# Recognition of a bacterial YheU family protein by an antibody Fv

The target is a small bacterial protein of the YheU family, or possibly one domain of it.

Target sequence: MIVEVPHRRLAAETLQKLIEEFVTRDGTDYGEQEASLERKVEDVRRQLERGEAVVLFDSESGSTHVSPKARGATGAGGGE

The binder is an antibody Fv with a heavy chain (HC) and a light chain (LC), each numbered sequentially.

Starting design: VH: DVQLVESGGGLVQPGGSLRLSCTVSGITISNEIMTWVRQAPGKGLEYIGYILPGDIQGYADSVKGRFTISKDTSKNTVYLQMNSLRAEDTAVYYCARRDIKLHALDLWGQGTLVTVSS VL: DIQMTQSPSTLSASVGDRVTITCQSSQNIGGKSYLSWYQQKPGKAPKLLIYWVSKLQSGVPSRFSGSGSGTEFTLTISSLQPDDFATYYCAGSYFALDITFGQGTKLEIK

The site combines the target's N-terminal stretch, from Met1 to the helical residue Thr14, with a strand surface bearing Phe57, Gly62 and Thr64. CDR-H2 and CDR-L3 supply much of the starting contact. All structures and outcomes here are computed, and none comes from an assay. Each trial mutates the template, the best design so far, and is compared with it.

## Trial 1: LC L97Y and D98G

LC L97Y with D98G has a large loss of affinity as its predicted outcome. In the template's CDR-L3, Leu97 packs against target Val3 and Val5 and makes a backbone hydrogen bond with Glu4, while Asp98 forms a salt bridge with target Arg9. The variant cannot be placed reliably, so added bulk and lost charge both remain possible causes.

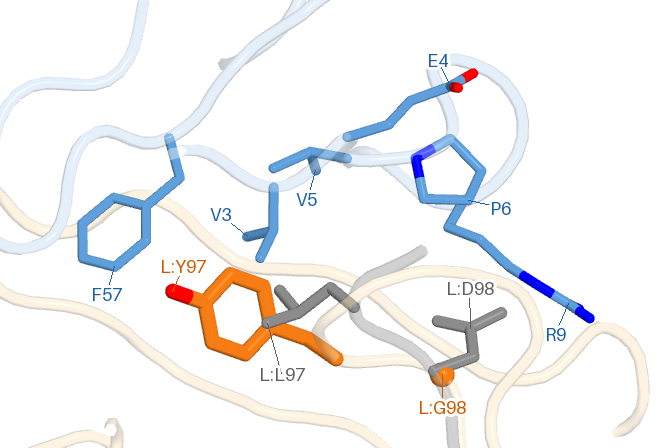
LC L97Y and D98G are overlaid on the template's pose near target Val3, Val5 and Arg9, with old side chains gray, new ones orange and target residues blue. Here and below, any dashes link polar atoms that lie close in one sampled model; the discussion ignores those that don't recur across predictions.

## Trial 2: LC F95K

LC F95K likely leaves complex formation unaffected. Phenylalanine and lysine alike only graze target Glu4, so neither ring nor charge appears to contribute much here. The template is kept.

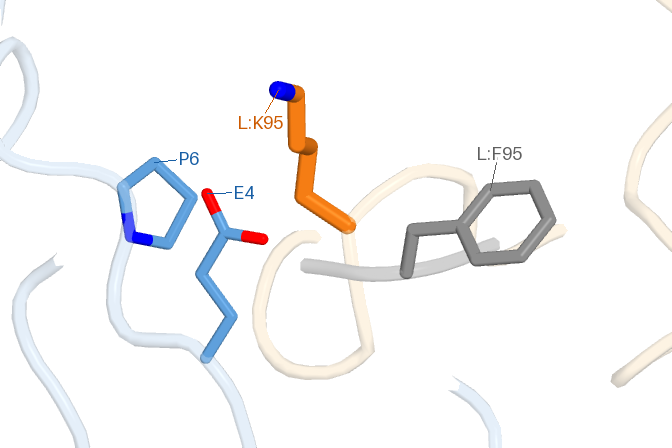
LC F95K is shown near target Glu4 and Pro6, with the old binder overlaid on the new pose.

## Trial 3: LC F95Y and D98I

Predicted affinity for the LC F95Y, D98I variant falls sharply. Tyrosine adds a hydroxyl to a ring that scarcely reaches target Glu4, and isoleucine removes the charge facing target Arg9. No dependable pose emerges. Asp98 is replaced in both large losses so far, although neither isolates it.

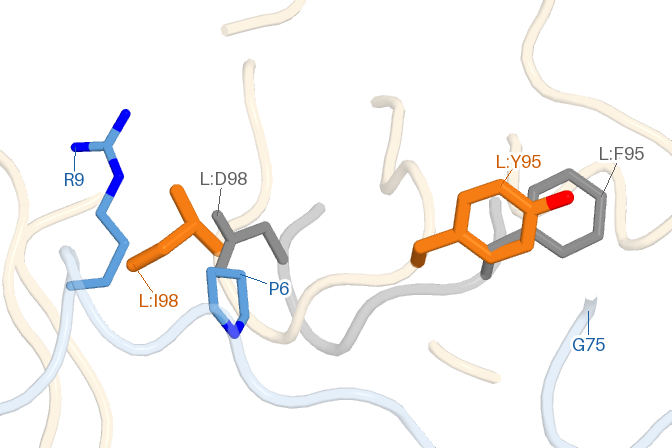
LC F95Y and D98I are shown with target Pro6 and Arg9.

## Trial 4: HC P53K

For HC P53K, the predicted consequence for complex formation is a loss. Pro53 in CDR-H2 rests against target Phe57 and Gly62, whereas lysine keeps only the glycine contact. The compact proline ring probably suits the aromatic surface better than a flexible, charged chain, and it may also steady the loop.

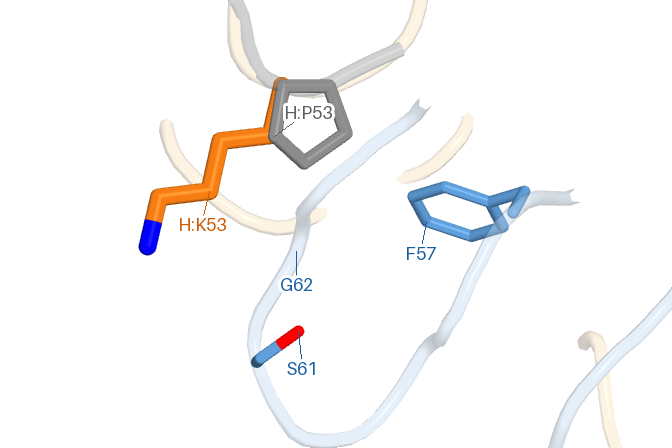
HC P53K is shown with target Phe57 and Gly62.

## Trial 5: HC Y50V

HC Y50V has lower affinity as its predicted outcome. Tyr50 in CDR-H2 lies against target Val5, which the shorter valine fails to reach. The backbone hydrogen bond between LC Leu97 and target Glu4 also disappears. Since valine is itself nonpolar, the shortfall seems to be one of size.

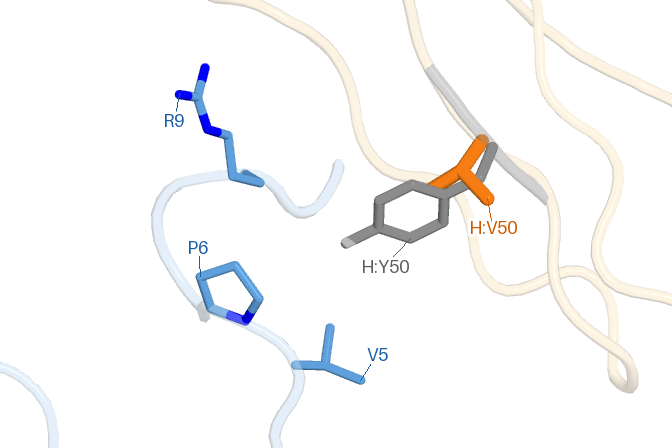
HC Y50V is shown with target Val5, Pro6 and Arg9.

## Trial 6: HC Q57E

HC Q57E likely favors complex formation. This CDR-H2 residue keeps its backbone hydrogen bond with target Ala11 and now also packs against that alanine. Glutamate is nearly the same shape as glutamine, so a snugger fit is plausible, though no salt bridge appears to explain a preference for the charge. The variant becomes the template.

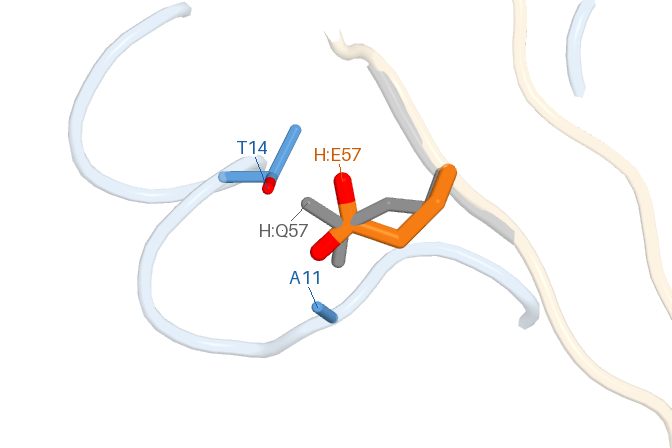
HC Q57E is shown with target Ala11 and Thr14.

## Trial 7: HC L52A

Predicted affinity for the HC L52A variant drops steeply. Leu52 in CDR-H2 packs against target Phe57, and trimming it to a methyl group leaves the complex without a reliable pose. The leucine probably acts as a hydrophobic anchor, shielding the ring from water.

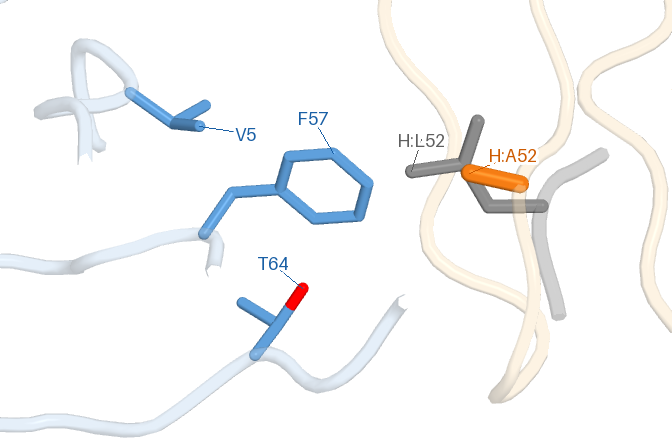
HC L52A is shown with target Val5, Phe57 and Thr64.

## Trial 8: HC I33S

With HC I33S, the expected effect on complex formation is a loss. Ile33 in CDR-H1 also leans on target Phe57, but the small, polar serine makes no lasting contact. HC Ile100 trades target Val3 for Phe57, HC Tyr59 gains contact with target Ala11, and LC Leu97 loses its hydrogen bond to target Glu4. These adjustments apparently cannot replace the missing nonpolar bulk.

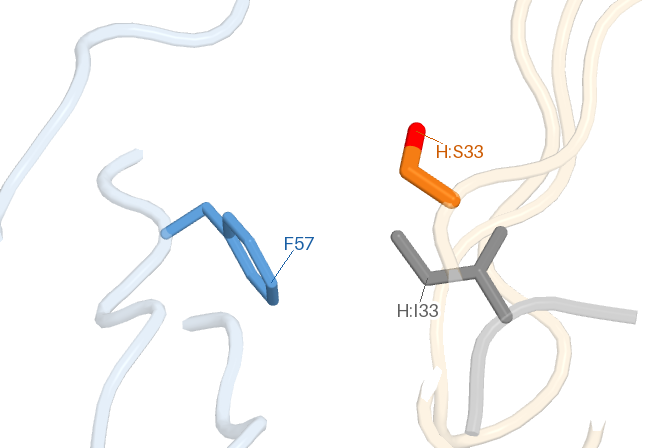
HC I33S is shown with target Phe57.

## Trial 9: HC G58T and Y59W

HC G58T with Y59W gives a large predicted loss of affinity. In CDR-H2, Gly58 only brushes target Arg9 and Leu10, while threonine packs against Arg9. Trp59 preserves the tyrosine's backbone hydrogen bond with Arg9 and touches target Ala11, which HC Glu57 no longer packs against. These contacts do not explain so large a loss, though crowding of the paired backbones is possible.

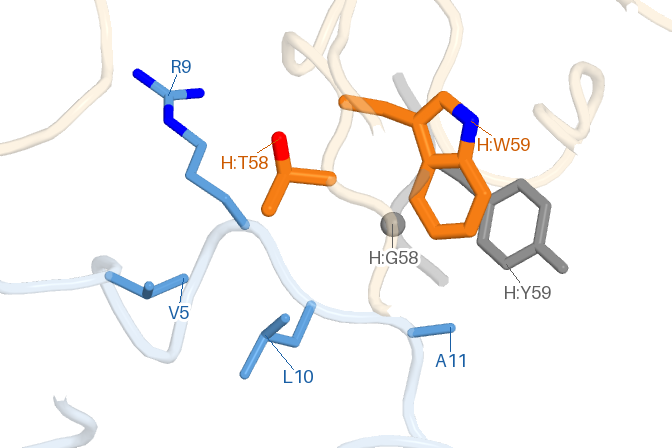
HC G58T and Y59W are shown with target Arg9, Leu10 and Ala11.

## Trial 10: LC D98N

LC D98N likely disfavors complex formation strongly. Asparagine still packs against target Arg9 but cannot form the salt bridge, and LC Leu97 loses its backbone hydrogen bond with target Glu4. Because this single mutation preserves shape while removing charge, it points to the carboxylate as the essential feature.

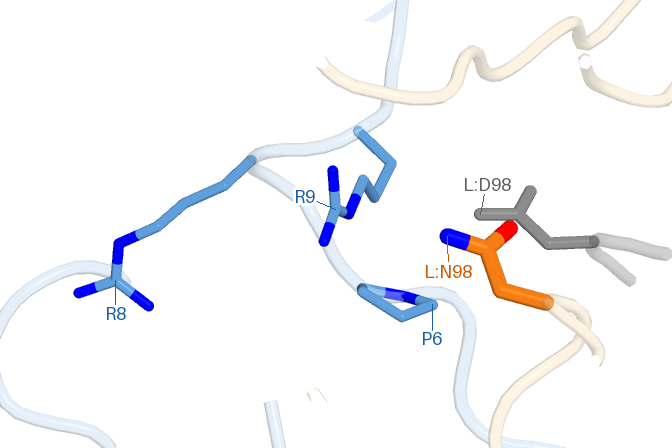
LC D98N is shown with target Pro6, Arg8 and Arg9.

## Trial 11: HC R98L and LC F95K

Predicted affinity for the HC R98L, LC F95K variant goes up. Neither arginine nor leucine at HC position 98, in CDR-H3, touches the target steadily. In this template, LC Phe95 packs against target Glu4 and shares a backbone hydrogen bond with it; lysine keeps the packing and exchanges that bond for a salt bridge. LC Leu97 loses its own bond to Glu4, and HC Ile100 leaves target Ser59.

F95K alone made no difference on the earlier template and R98L is untested alone, so neither can take the credit. Both are carried forward.

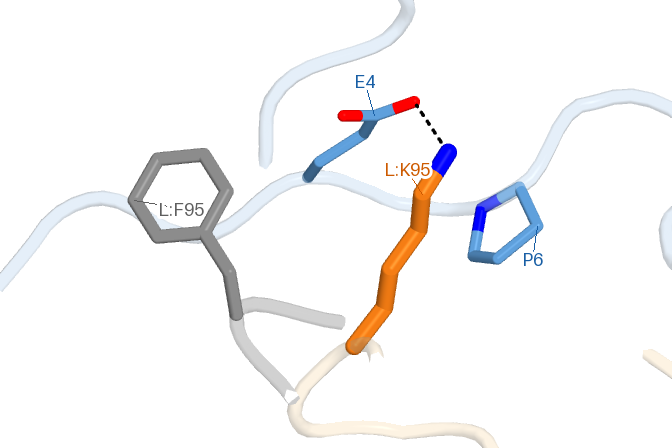
LC F95K is shown with target Glu4 and Pro6.

## Trial 12: LC I99G

For LC I99G, the modelled consequence for complex formation is a loss. Ile99 in CDR-L3 has no steady target contact, and glycine only skims target Arg9. Yet LC Asp98 and HC Asp61 both lose their salt bridges to that arginine, and Asp98 also loses its packing there. Isoleucine probably supports the loop geometry that presents these acids.

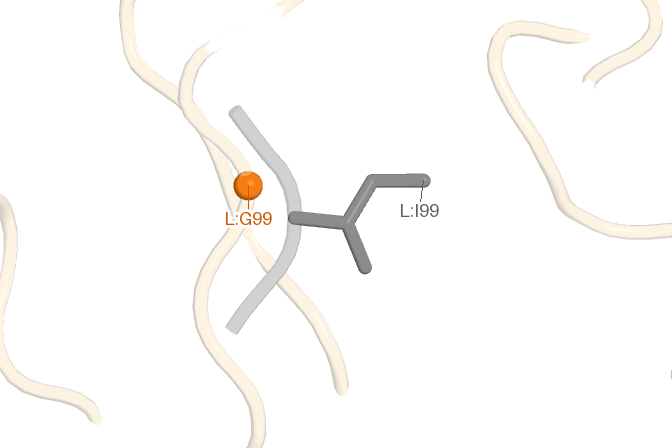
LC I99G is shown with no target residue close enough to be drawn.

## Trial 13: LC K32I and K95L

LC K32I with K95L brings no predicted change in affinity. Lys32 in CDR-L1 makes no lasting contact, and isoleucine just reaches Ala76 in the target's tail. Leu95 gives up the salt bridge but packs against target Glu4 and Pro6, and LC Asp98 also meets Pro6. Nonpolar contact may offset the lost ion pair, which appears dispensable. The template stands.

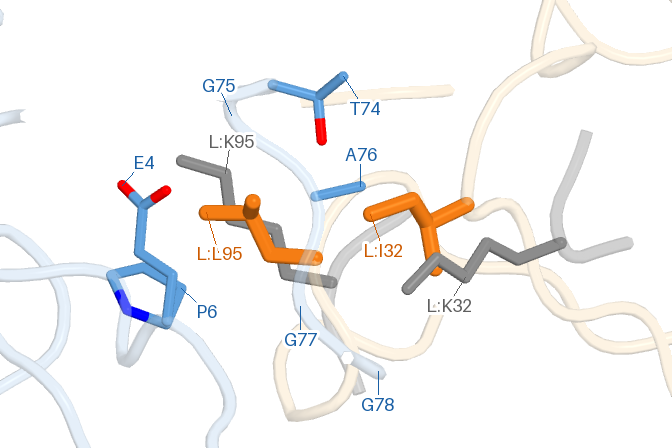
LC K32I and K95L are shown with target Glu4, Pro6 and Ala76.

## Trial 14: HC I33V and I100T

HC I33V with I100T likely disfavors complex formation. Val33 still packs against target Phe57. In CDR-H3, Ile100 covers target Met1 and Val3, whereas threonine contacts Ser59 instead, and LC Leu97 picks up Val3. Poorer cover of this nonpolar patch is a reasonable explanation, although the smaller valine may contribute.

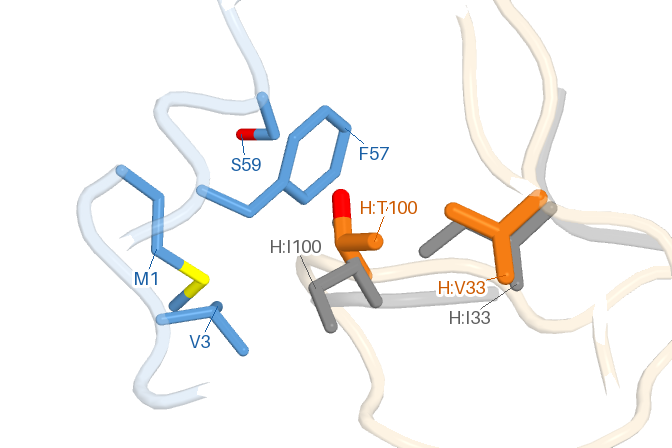
HC I33V and I100T are shown with target Met1, Val3, Phe57 and Ser59.

## Trial 15: HC L52V and LC D98V

Predicted affinity for the HC L52V, LC D98V variant goes down markedly. HC Val52 retains contact with target Phe57. LC Val98 packs against target Pro6 and Arg9, but its salt bridge to Arg9 is gone, as is that of HC Asp61. Lost charge pairing fits the other substitutions of Asp98, though shortening Leu52 may add to the cost.

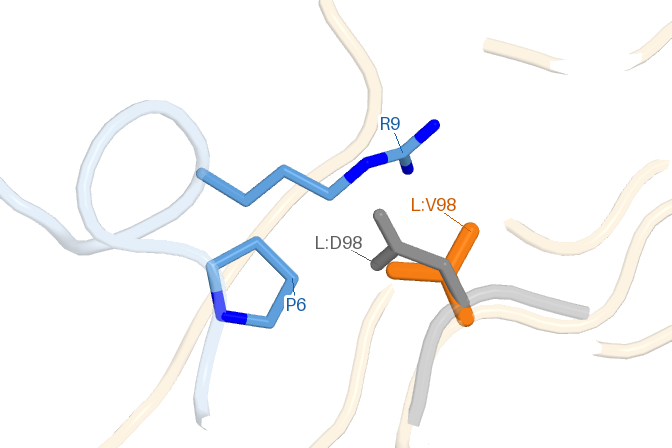
LC D98V is shown with target Pro6 and Arg9.

## Trial 16: HC I33L and LC Y34H

With HC I33L and LC Y34H, the predicted effect on complex formation is negligible. Leucine packs against target Phe57 as isoleucine does, consistent with a need for nonpolar bulk. In CDR-L1, Tyr34 grazes target Met1, while histidine packs against and hydrogen-bonds to the terminal Glu80. LC Asp1 gains a salt bridge with target Arg8, and LC Asp98 meets target Pro6. The additions, perhaps too exposed or mobile, bring no net benefit, and the template is kept.

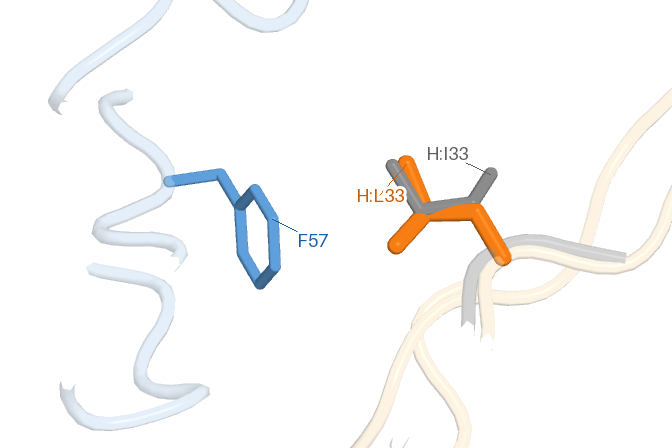
HC I33L is shown with target Phe57.

## Trial 17: HC L52D and Y59V

HC L52D with Y59V yields a severe predicted loss of affinity. Aspartate puts a charge where leucine covers target Phe57, and valine replaces a tyrosine that packs against target Ala11 and pairs with the Arg9 backbone. No trustworthy pose results. Burying a carboxylate would be costly, but the two effects cannot be separated.

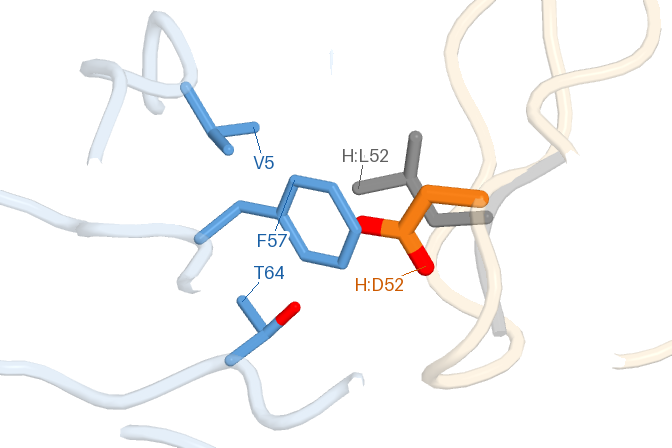
HC L52D is overlaid on the template's pose beside target Val5, Phe57 and Thr64.

## Trial 18: HC E57H and Y59E

HC E57H with Y59E likely disfavors complex formation to a large degree. In the template, both residues pack against target Ala11. Glu57 hydrogen-bonds to the Ala11 backbone and to Thr14, and Tyr59 to the Arg9 backbone. His57 and Glu59 retain only glancing contacts, suggesting that even backbone pairing depends on side chains that seat the loop.

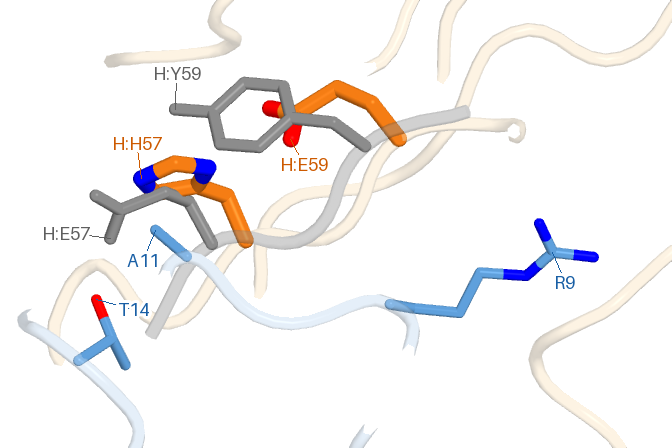
HC E57H and Y59E are shown with target Arg9, Ala11 and Thr14.

## The final design

The best design is the template from trial 11, carrying HC Q57E, HC R98L and LC F95K. It is predicted to bind far better than the starting design, and its interface is modelled with confidence.

Final design: VH: DVQLVESGGGLVQPGGSLRLSCTVSGITISNEIMTWVRQAPGKGLEYIGYILPGDIEGYADSVKGRFTISKDTSKNTVYLQMNSLRAEDTAVYYCARLDIKLHALDLWGQGTLVTVSS VL: DIQMTQSPSTLSASVGDRVTITCQSSQNIGGKSYLSWYQQKPGKAPKLLIYWVSKLQSGVPSRFSGSGSGTEFTLTISSLQPDDFATYYCAGSYKALDITFGQGTKLEIK

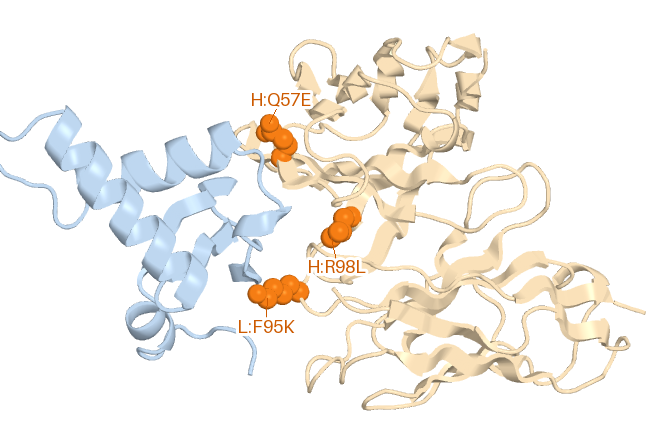
The whole final complex is shown with the target pale blue, the binder pale orange and the side chains that differ from the start as orange spheres.

## What the target wants from a binder

The predictions favor nonpolar cover for target Phe57: leucine at HC 52, proline at HC 53, and isoleucine or probably leucine at HC 33. HC Ile100 and LC Leu97 cover the target's Met1, Val3 and Val5. HC Tyr50 is preferred over valine, although it makes no steady contact in the final model.

At target Arg9, the predictions favor acidic partners, above all LC Asp98, joined by HC Asp61 and LC Asp1 and apparently supported by LC Ile99. Along target Arg9 to Thr14, they favor HC Glu57, Gly58 and Tyr59, which maintain backbone pairing. LC position 95 is more permissive, and its lysine is favored in combination with HC Leu98.

The changes to avoid are neutralizing LC Asp98, placing small or charged side chains against target Phe57, and putting glycine at LC 99. Added contacts with the target's tail show no predicted advantage.